# Side-chain choices for a minibinder against a Paraburkholderia head-tail connector protein

The site on this Paraburkholderia head-tail connector protein posed a problem of mixed chemistry. Its largely helical surface placed small alanines and bulky hydrophobic residues beside arginines and a lysine, so a binder had to cover nonpolar patches while accommodating the charges around them.

Target sequence: MAELVDARLVSGYLRIDAGAEDAVVRMLVDSAVQHATDYLNRRVFANETDLAAAVKSGTAGEHPMIVNAAIRAAILKLTAELFANRENSALGVVSEIPFSVRNLLRPHRITAGL

Starting design, a 74-residue minibinder: SEEELLEALEEFMKADKKKDKAIKSGDKKKIKKEAKKAFKAFKKFADVEGDDSVNDEALAAFMKSVLEDAEALQ

Backbone model:
């Protein structure tokens, strides 16, 4: 399954060497993706192939979508926020999506069933 | 290129921070001005990524989201 954001772009944005802190960065990216997709209330796929496979297997949900620039930028913002606060483990403090992330995600949000 | 993406992303992130500060200020004219600047920078990032969906409809939705956040803080 293809990733939603390029790991090299993540490392470049965080200004760390490729491969440095890989385990922590991967965990933070996964958390950022989880927060973004929870807010969107829909499954997000990297491409048509992954979406089609999920539809065929019944795992795509009701409103699947293909990732776009807004969602990738939102994930990068969330990852950077989590990375800056990684020492405090203050992930619970950001239960609500920040303005900068929300402005990117809200136009794509599915609110039915919320 | 990756270098172009990083430059565009960083420009967007800087403009977006100014938008956030404007939202917190409550100055509706400044909010609209800074949000439009942030959207222009975001569109540049989207263009480098090849995402053609960032159009006038996307701008309107972005502005609506920004103004909703501004009203929630009042």
């Amino acid at each position: 399954m293809a990733e939603l954001v390029d790991a090299r772009l993540v490392s470049g944005y965080l200004r760390i060497d490729a491969g440095a802190e890989d385990a922590v960065v991967r965990m933070l990216v996964d958390s950022a993706v989880q927060h973004a997709t929870d807010y969107l209330n829909r499954r997000v796929f990297a491409n048509e192939t992954d979406l089609a496979a999920a539809v065929k297997s019944g795992t795509a949900g009701e409103h699947p979508m293909i990732v776009n620039a807004a969602i990738r930028a939102a994930i990068l913002k969330l990852t950077a926020e989590l990375f800056a606060n990684r020492e405090n483990s203050a992930l619970g403090v950001v239960s609500e999506i920040p303005f900068s992330v929300r402005n990117l995600l809200r136009p794509h949000r599915i609110t039915a069933g919320l | 290129s990756e270098e172009e993406l990083l430059e565009a992303l960083e420009e967007f992130m800087k403009a977006d921070k100014k938008k956030d500060k404007a939202i917190k200020s409550g100055d509706k004219k400044k909010i609209k001005k800074e949000a439009k600047k942030a959207f222009k920078a975001f569109k540049k990032f989207a263009d480098v990524e090849g995402d053609d969906s960032v159009n006038d409809e996307a701008l309107a939705a972005f502005m609506k989201s920004v103004l909703e956040d501004a009203e929630a803080l009042q």

Helix 1 of the binder ran along the target's L9, Y13, K77 and S100. Helix 2 and the following loop faced target A69, and helix 3 lay against the stretch from target F99 to P107. Each trial made one or more substitutions in the binder and was compared with the parent sequence, the best design up to that point. All structures and binding outcomes were computed, and none was checked by experiment.

## 1. A61->L

Binder A61, in helix 3, rested against target P107. Leucine there was predicted to be harmless but brought no gain, so the parent sequence stayed. The larger side chain touched only the same proline, suggesting that its extra carbons found little new surface to cover.

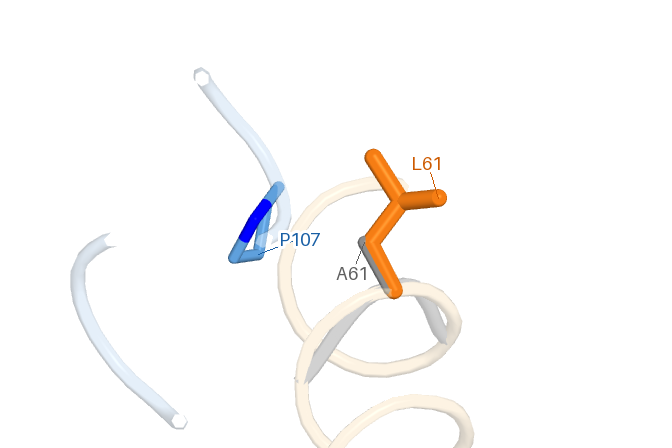
A61->L beside target P107, with the old side chain gray, the new one orange and target residues blue. The close-ups each come from a single predicted structure, whose polar contacts are dashed; the discussion ignores those that don't recur across predictions.

## 2. F45->E + V66->Q + E68->N + L73->F

In helix 2, F45 lay against target A69. In helix 3, V66 touched target N103, E68 formed a salt bridge with target R106, and L73 met target F99. The set was predicted to impair binding severely and was dropped. No reliable complex emerged, leaving no new contacts to read. Putting a charge against an alanine was one plausible cost, but the four substitutions could not be separated.

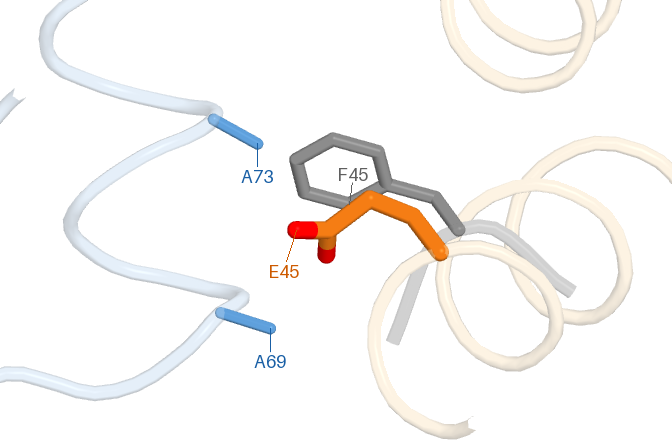
F45->E near target A69 and A73, with the variant overlaid on the parent's pose.

## 3. D16->L + D20->Y + D69->Y + L73->W

D16 in helix 1 paired with target K77 and, like D20, touched target S100. D69 in helix 3 bridged target R102 and R106 and hydrogen-bonded to N103, while both it and binder L73 contacted target F99. This variant was predicted to bind far more weakly and was discarded. Its placement on the target was uncertain. Removing three carboxylates beside a basic surface may have hurt, as may crowding in three large rings.

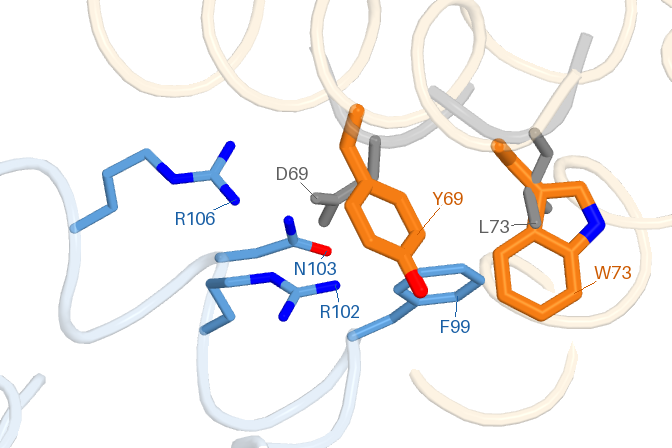
D69->Y and L73->W near target F99, R102, N103 and R106, with the variant overlaid on the parent's pose.

## 4. L9->I + F62->S

The binder's L9, in helix 1, contacted target Y13 and L76, and F62 in helix 3 lay on target N103. The pair was predicted to be harmful and was not kept. Isoleucine retained target L76 but exchanged Y13 for A73, while serine only grazed target N103 and P107. Losing the ring probably thinned the packing, although the isoleucine could also have contributed.

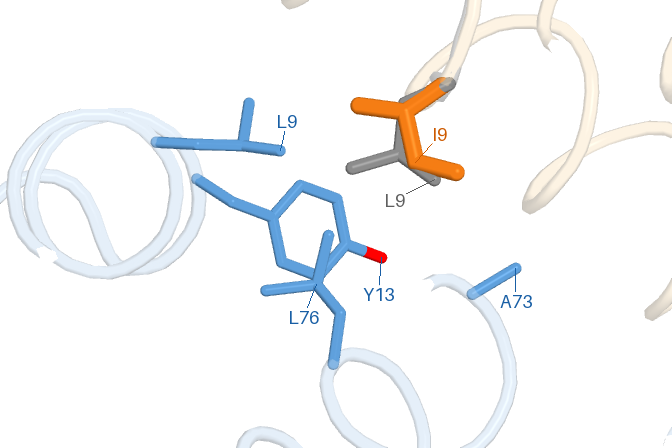
L9->I among target L9, Y13, A73 and L76.

## 5. E10->G + F42->Y + D51->P + F62->Y

E10 in helix 1 touched target Y13 and paired with R15. F42 in helix 2 covered target A69, A70 and L104, the loop residue D51 hydrogen-bonded to the backbone of target A69, and F62 met target N103. Together the substitutions were predicted to impair binding, and the parent sequence stood. Both tyrosines preserved the earlier contacts, whereas glycine and proline made no lasting ones. The two lost polar anchors were a likely cause, and glycine may also have loosened its helix.

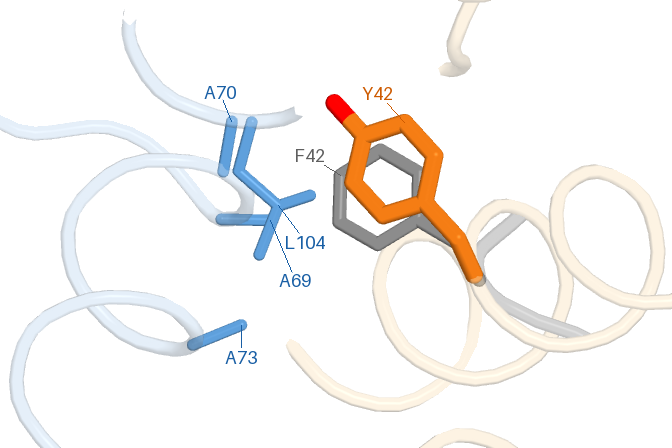
F42->Y beside target A69, A70, A73 and L104.

## 6. F45->Y + F62->V + S65->W + D69->Q

F45 contacted target A69 and F62 contacted target N103. S65 in helix 3 hydrogen-bonded to target N103 and R106, next to the salt bridges from D69 to target R102 and R106. The combination was predicted to be very damaging and was set aside. It gave no dependable binding geometry. A bulky tryptophan and an uncharged glutamine could have dismantled that polar network, though neither was tested alone.

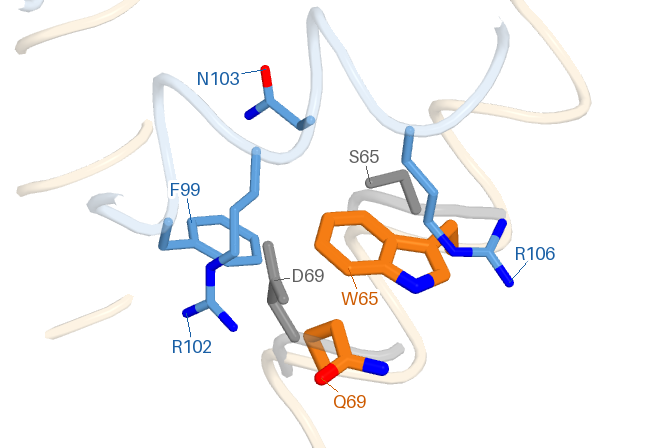
S65->W and D69->Q near target F99, R102, N103 and R106.

## 7. F45->R

Binder F45 had just one steady partner, target A69. Arginine in its place was predicted to bind far more weakly, so phenylalanine remained. The complex could no longer be modelled with confidence, showing that a position with few contacts could still matter greatly. The ring probably filled a nonpolar space and supported the binder's own core, roles ill suited to a positive charge, especially near target R72.

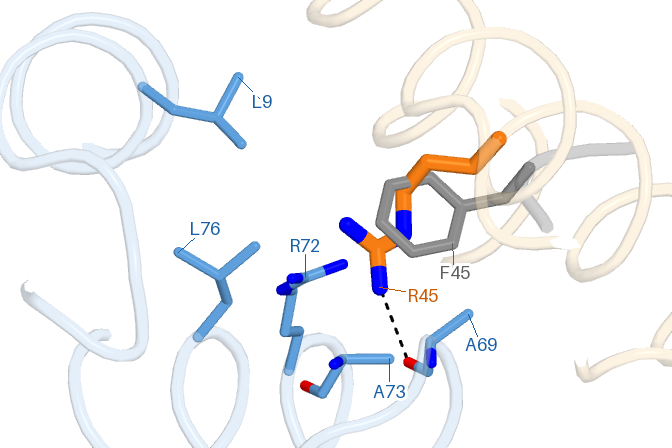
F45->R near target L9, A69, R72, A73 and L76.

## 8. L9->V + F12->Y + F45->A + E49->I

In helix 1, binder L9 touched target Y13 and L76, and F12 touched target L104. In helix 2, F45 met target A69 and E49 paired with target R72. The variant was predicted to bind much more weakly and was rejected. No trustworthy pose was found. Given the sensitivity of position 45, removing its ring was a reasonable suspect, though the other substitutions may have added to the loss.

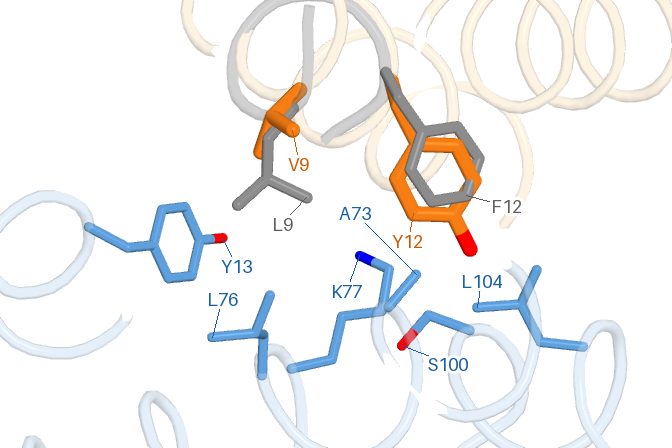
L9->V and F12->Y near target Y13, A73, L76, K77, S100 and L104, with the variant overlaid on the parent's pose.

## 9. L9->V

Here only binder L9, the neighbor of target Y13 and L76, was changed. Valine was predicted to be tolerated, with no advantage, and was not adopted. It kept both partners and added the target's L9, while binder M13 reached target L76 and binder F45 reached target A73. The surrounding residues apparently adjusted to the shorter side chain, so valine alone was unlikely to explain trial 8.

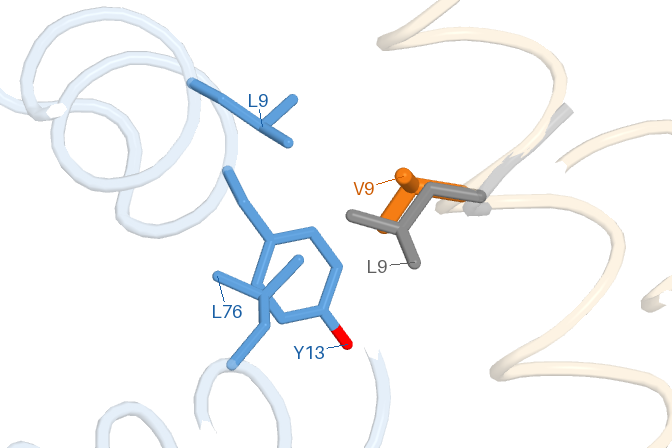
L9->V against target L9, Y13 and L76.

## 10. E68->I

E68 in helix 3 lay along target R106 and formed a salt bridge with it. Isoleucine was predicted to improve binding, and this variant became the parent sequence. I68 still rested on R106, and binder S65 traded its hydrogen bond to the target N103 side chain for bonds to the backbone of R102 and N103. Since binder D69 already supplied a countercharge, covering the arginine's hydrocarbon stem may have been worth more than a second salt bridge.

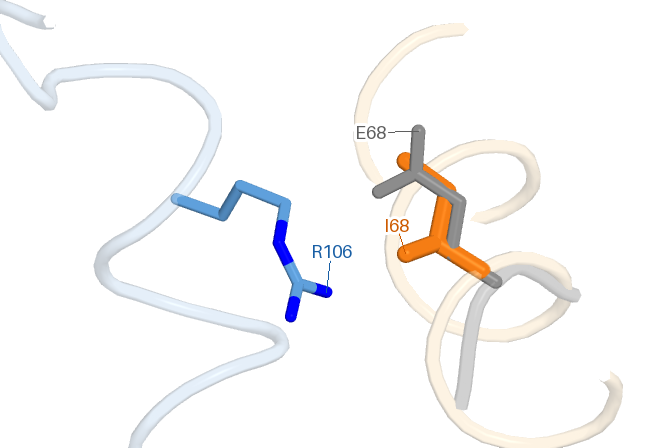
E68->I alongside target R106.

## 11. D16->L

In the new parent sequence, binder D16 only brushed target K77 and S100. Leucine was predicted to leave binding about unchanged and was not retained. It settled against S100, and binder D20 gained a hydrogen bond to that serine, but binder F45 and E49 lost contact with target A69. The gains and losses may have cancelled.

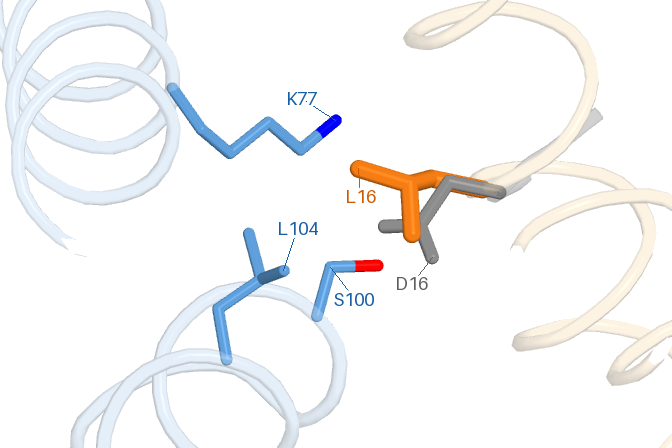
D16->L near target K77, S100 and L104.

## 12. F45->N + E49->S + D51->Y + L73->E

F45, E49 and D51 all contacted target A69, with D51 bonding to its backbone and E49 also pairing with target R72. Binder L73 lay on target F99. The set was predicted to be highly damaging and went no further. N45 scarcely reached target A69, S49 hydrogen-bonded to target R72, and E73 stayed on target F99. Y51 moved to the target's I66, V67 and N68 and the backbone of its A46. Meanwhile binder L6 lost target G12 and Y13, suggesting that a weakened hold around A69 had shifted the wider interface.

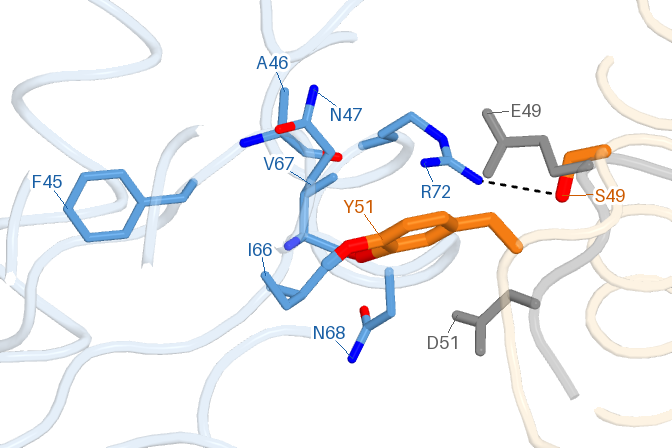
D51->Y and E49->S near target F45, A46, N47, I66, V67, N68 and R72, with the old binder overlaid on the new pose.

## 13. D16->L + K17->D

Binder D16 made only glancing contact with target K77 and S100, and its helix 1 neighbor K17 had no steady partner on the target. The pair was predicted to bind more tightly, and both substitutions entered the parent sequence. L16 contacted target S100 and hydrogen-bonded to it through its backbone, while D17 formed a salt bridge with target K77. Because D16->L alone had been neutral, the gain pointed to K17->D, at least alongside leucine. Reversing the charge probably turned a repulsion from K77 into an attraction.

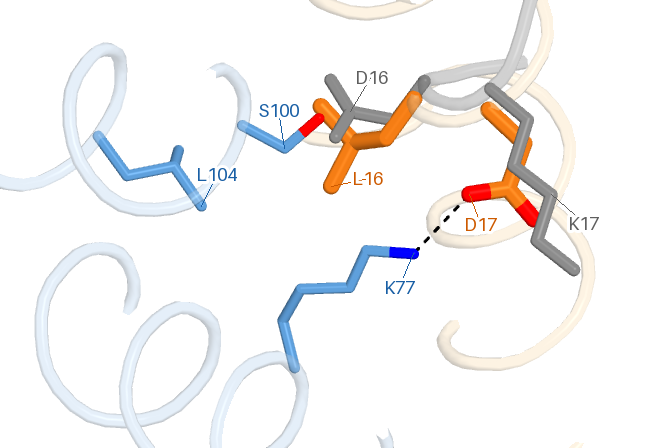
D16->L and K17->D near target K77, S100 and L104.

## 14. E34->K + F42->L

Both positions lay in helix 2, where E34 had no regular target contact and F42 spanned target A69, A70 and L104. These substitutions were predicted to impair binding and were not carried forward. Leucine retained only target A70, and K34 also lacked a partner. Reduced packing may have been responsible, but so may the added positive charge on a binder facing a basic site.

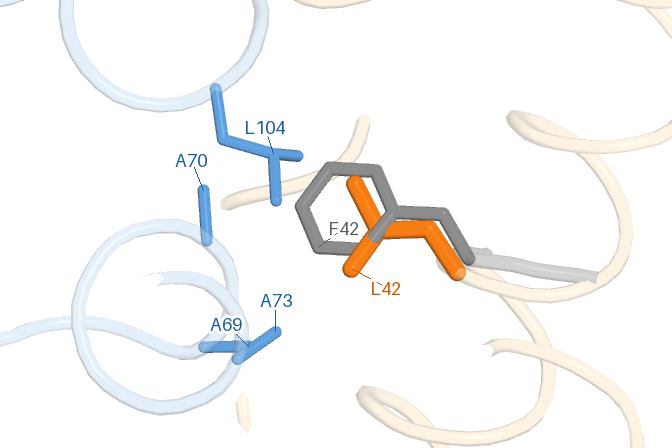
F42->L near target A69, A70, A73 and L104.

## 15. F12->Y + L73->E

Binder F12 sat against target A73 and L104, and binder L73 against target F99. The variant was predicted to bind far more weakly, leaving the parent sequence in place. Its pose was too uncertain to interpret. Burying a hydroxyl between nonpolar residues could have been costly, as could placing a charge by F99. Each substitution had appeared in an earlier, heavily impaired combination, but neither had been isolated.

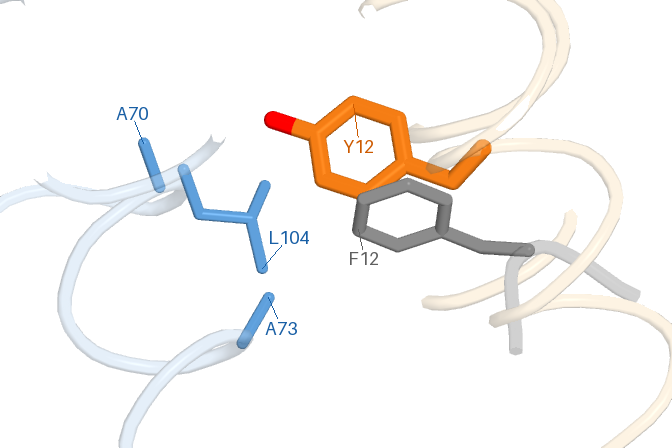
F12->Y near target A70, A73 and L104.

## 16. F42->L + E49->L + L67->M + L73->N

F42 covered target A69, A70 and L104, and E49 paired with target R72. In helix 3, L67 had no stable target contact and L73 touched target F99. The combination was predicted to be advantageous, and all four substitutions joined the parent sequence. L42 held target A69 and A70, and L49 also settled on A69. M67 remained without a partner, while N73 only skimmed target F99. Elsewhere, binder L16 reached target K77 and binder K19 hydrogen-bonded to target S100.

Nonpolar cover around A69 may have outweighed the lost salt bridge, although no single substitution could be credited. The contrast with trial 14 suggested that the effect of F42->L depended on its companions.

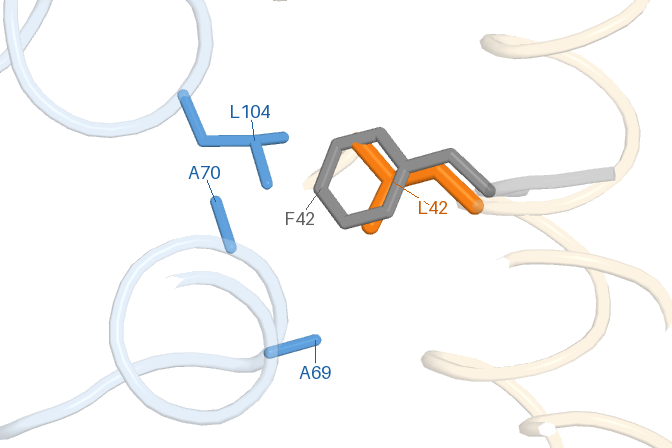
F42->L beside target A69, A70 and L104.

## 17. M13->F + S53->D

Binder M13, in helix 1, nestled among target Y13, A73, L76 and K77, and the loop residue S53 lightly touched target N68. The pair was predicted to be harmful and was dropped. Phenylalanine kept all four partners, D53 had none, and the contacts from binder E2 to target R8 and binder L16 to target K77 disappeared. A rigid ring may have displaced helix 1 where flexible methionine had fitted, though the aspartate could not be excluded.

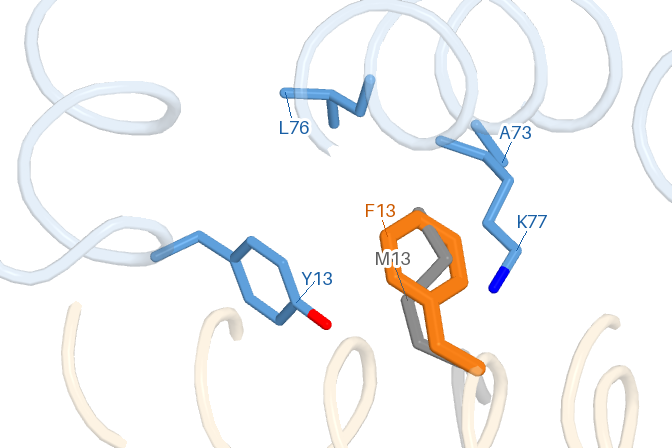
M13->F among target Y13, A73, L76 and K77.

## 18. A46->M

The binder's A46, in helix 2, lay just within reach of target A69. Methionine was predicted to bind more weakly, so alanine stayed. M46 made firmer contact with A69, but binder E2 lost target R8, binder L9 lost target L76, and binder D17 came close to the like-charged target E81. The added bulk probably nudged the binder out of position.

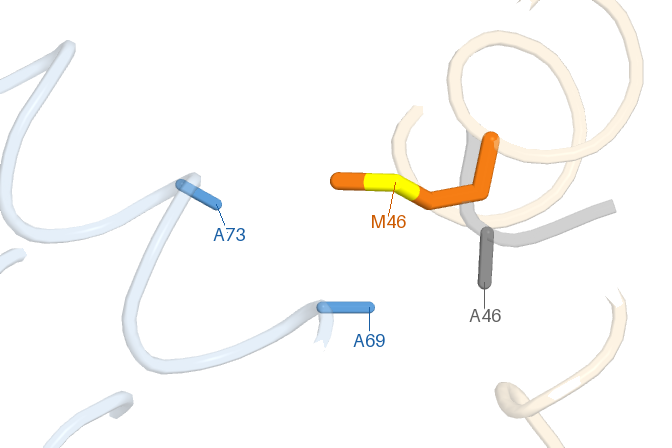
A46->M near target A69 and A73.

## What the predictions favored at this site

The best design came from trial 16 and carried D16->L + K17->D + F42->L + E49->L + L67->M + E68->I + L73->N. It was predicted to bind far more tightly than the starting design, with a confidently modelled interface.

Final sequence: SEEELLEALEEFMKALDKKDKAIKSGDKKKIKKEAKKAFKALKKFADVLGDDSVNDEALAAFMKSVMIDAEANQ

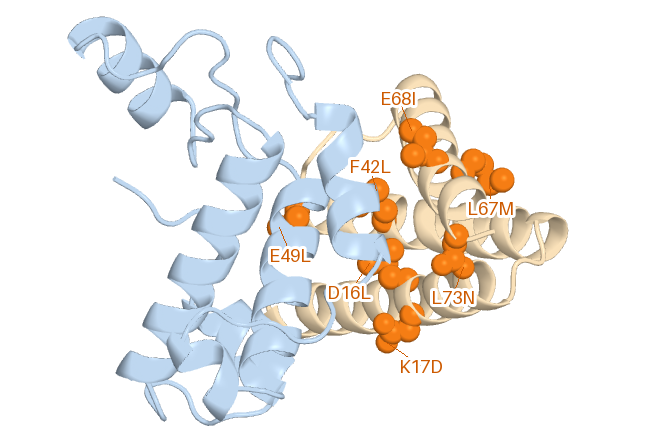
The final complex, with the target pale blue, the binder pale orange and side chains differing from the start shown as orange spheres.

The predictions favored a nonpolar center. Binder L6, L9, F12 and M13 covered the patch formed by target L9, Y13, A73, L76 and L104, with valine also tolerated at binder position 9. Around target A69, the preferred arrangement was F45 flanked by leucines at 42 and 49, with a small residue at 46. On helix 3, F62 lay over target N103 and L104, and isoleucine was preferred to glutamate at 68, along target R106.

Around that center, the favored design set acids against the target's bases: binder E2 with R8, E10 with R15, D17 with K77, and D69 with R102 and R106. Binder K19, D20 and S65 supplied hydrogen bonds along target S100 to R106, and binder D51 held the backbone of target A69. Most of these were inherited from the start and never tested singly.

The clearest predicted liabilities were arginine at binder position 45 and extra bulk at 46. Evidence from combined substitutions also argued against any other replacement tried for F45, a hydroxyl on F12, a ring at 13, a small residue at 62, and disruption of the S65 and D69 network.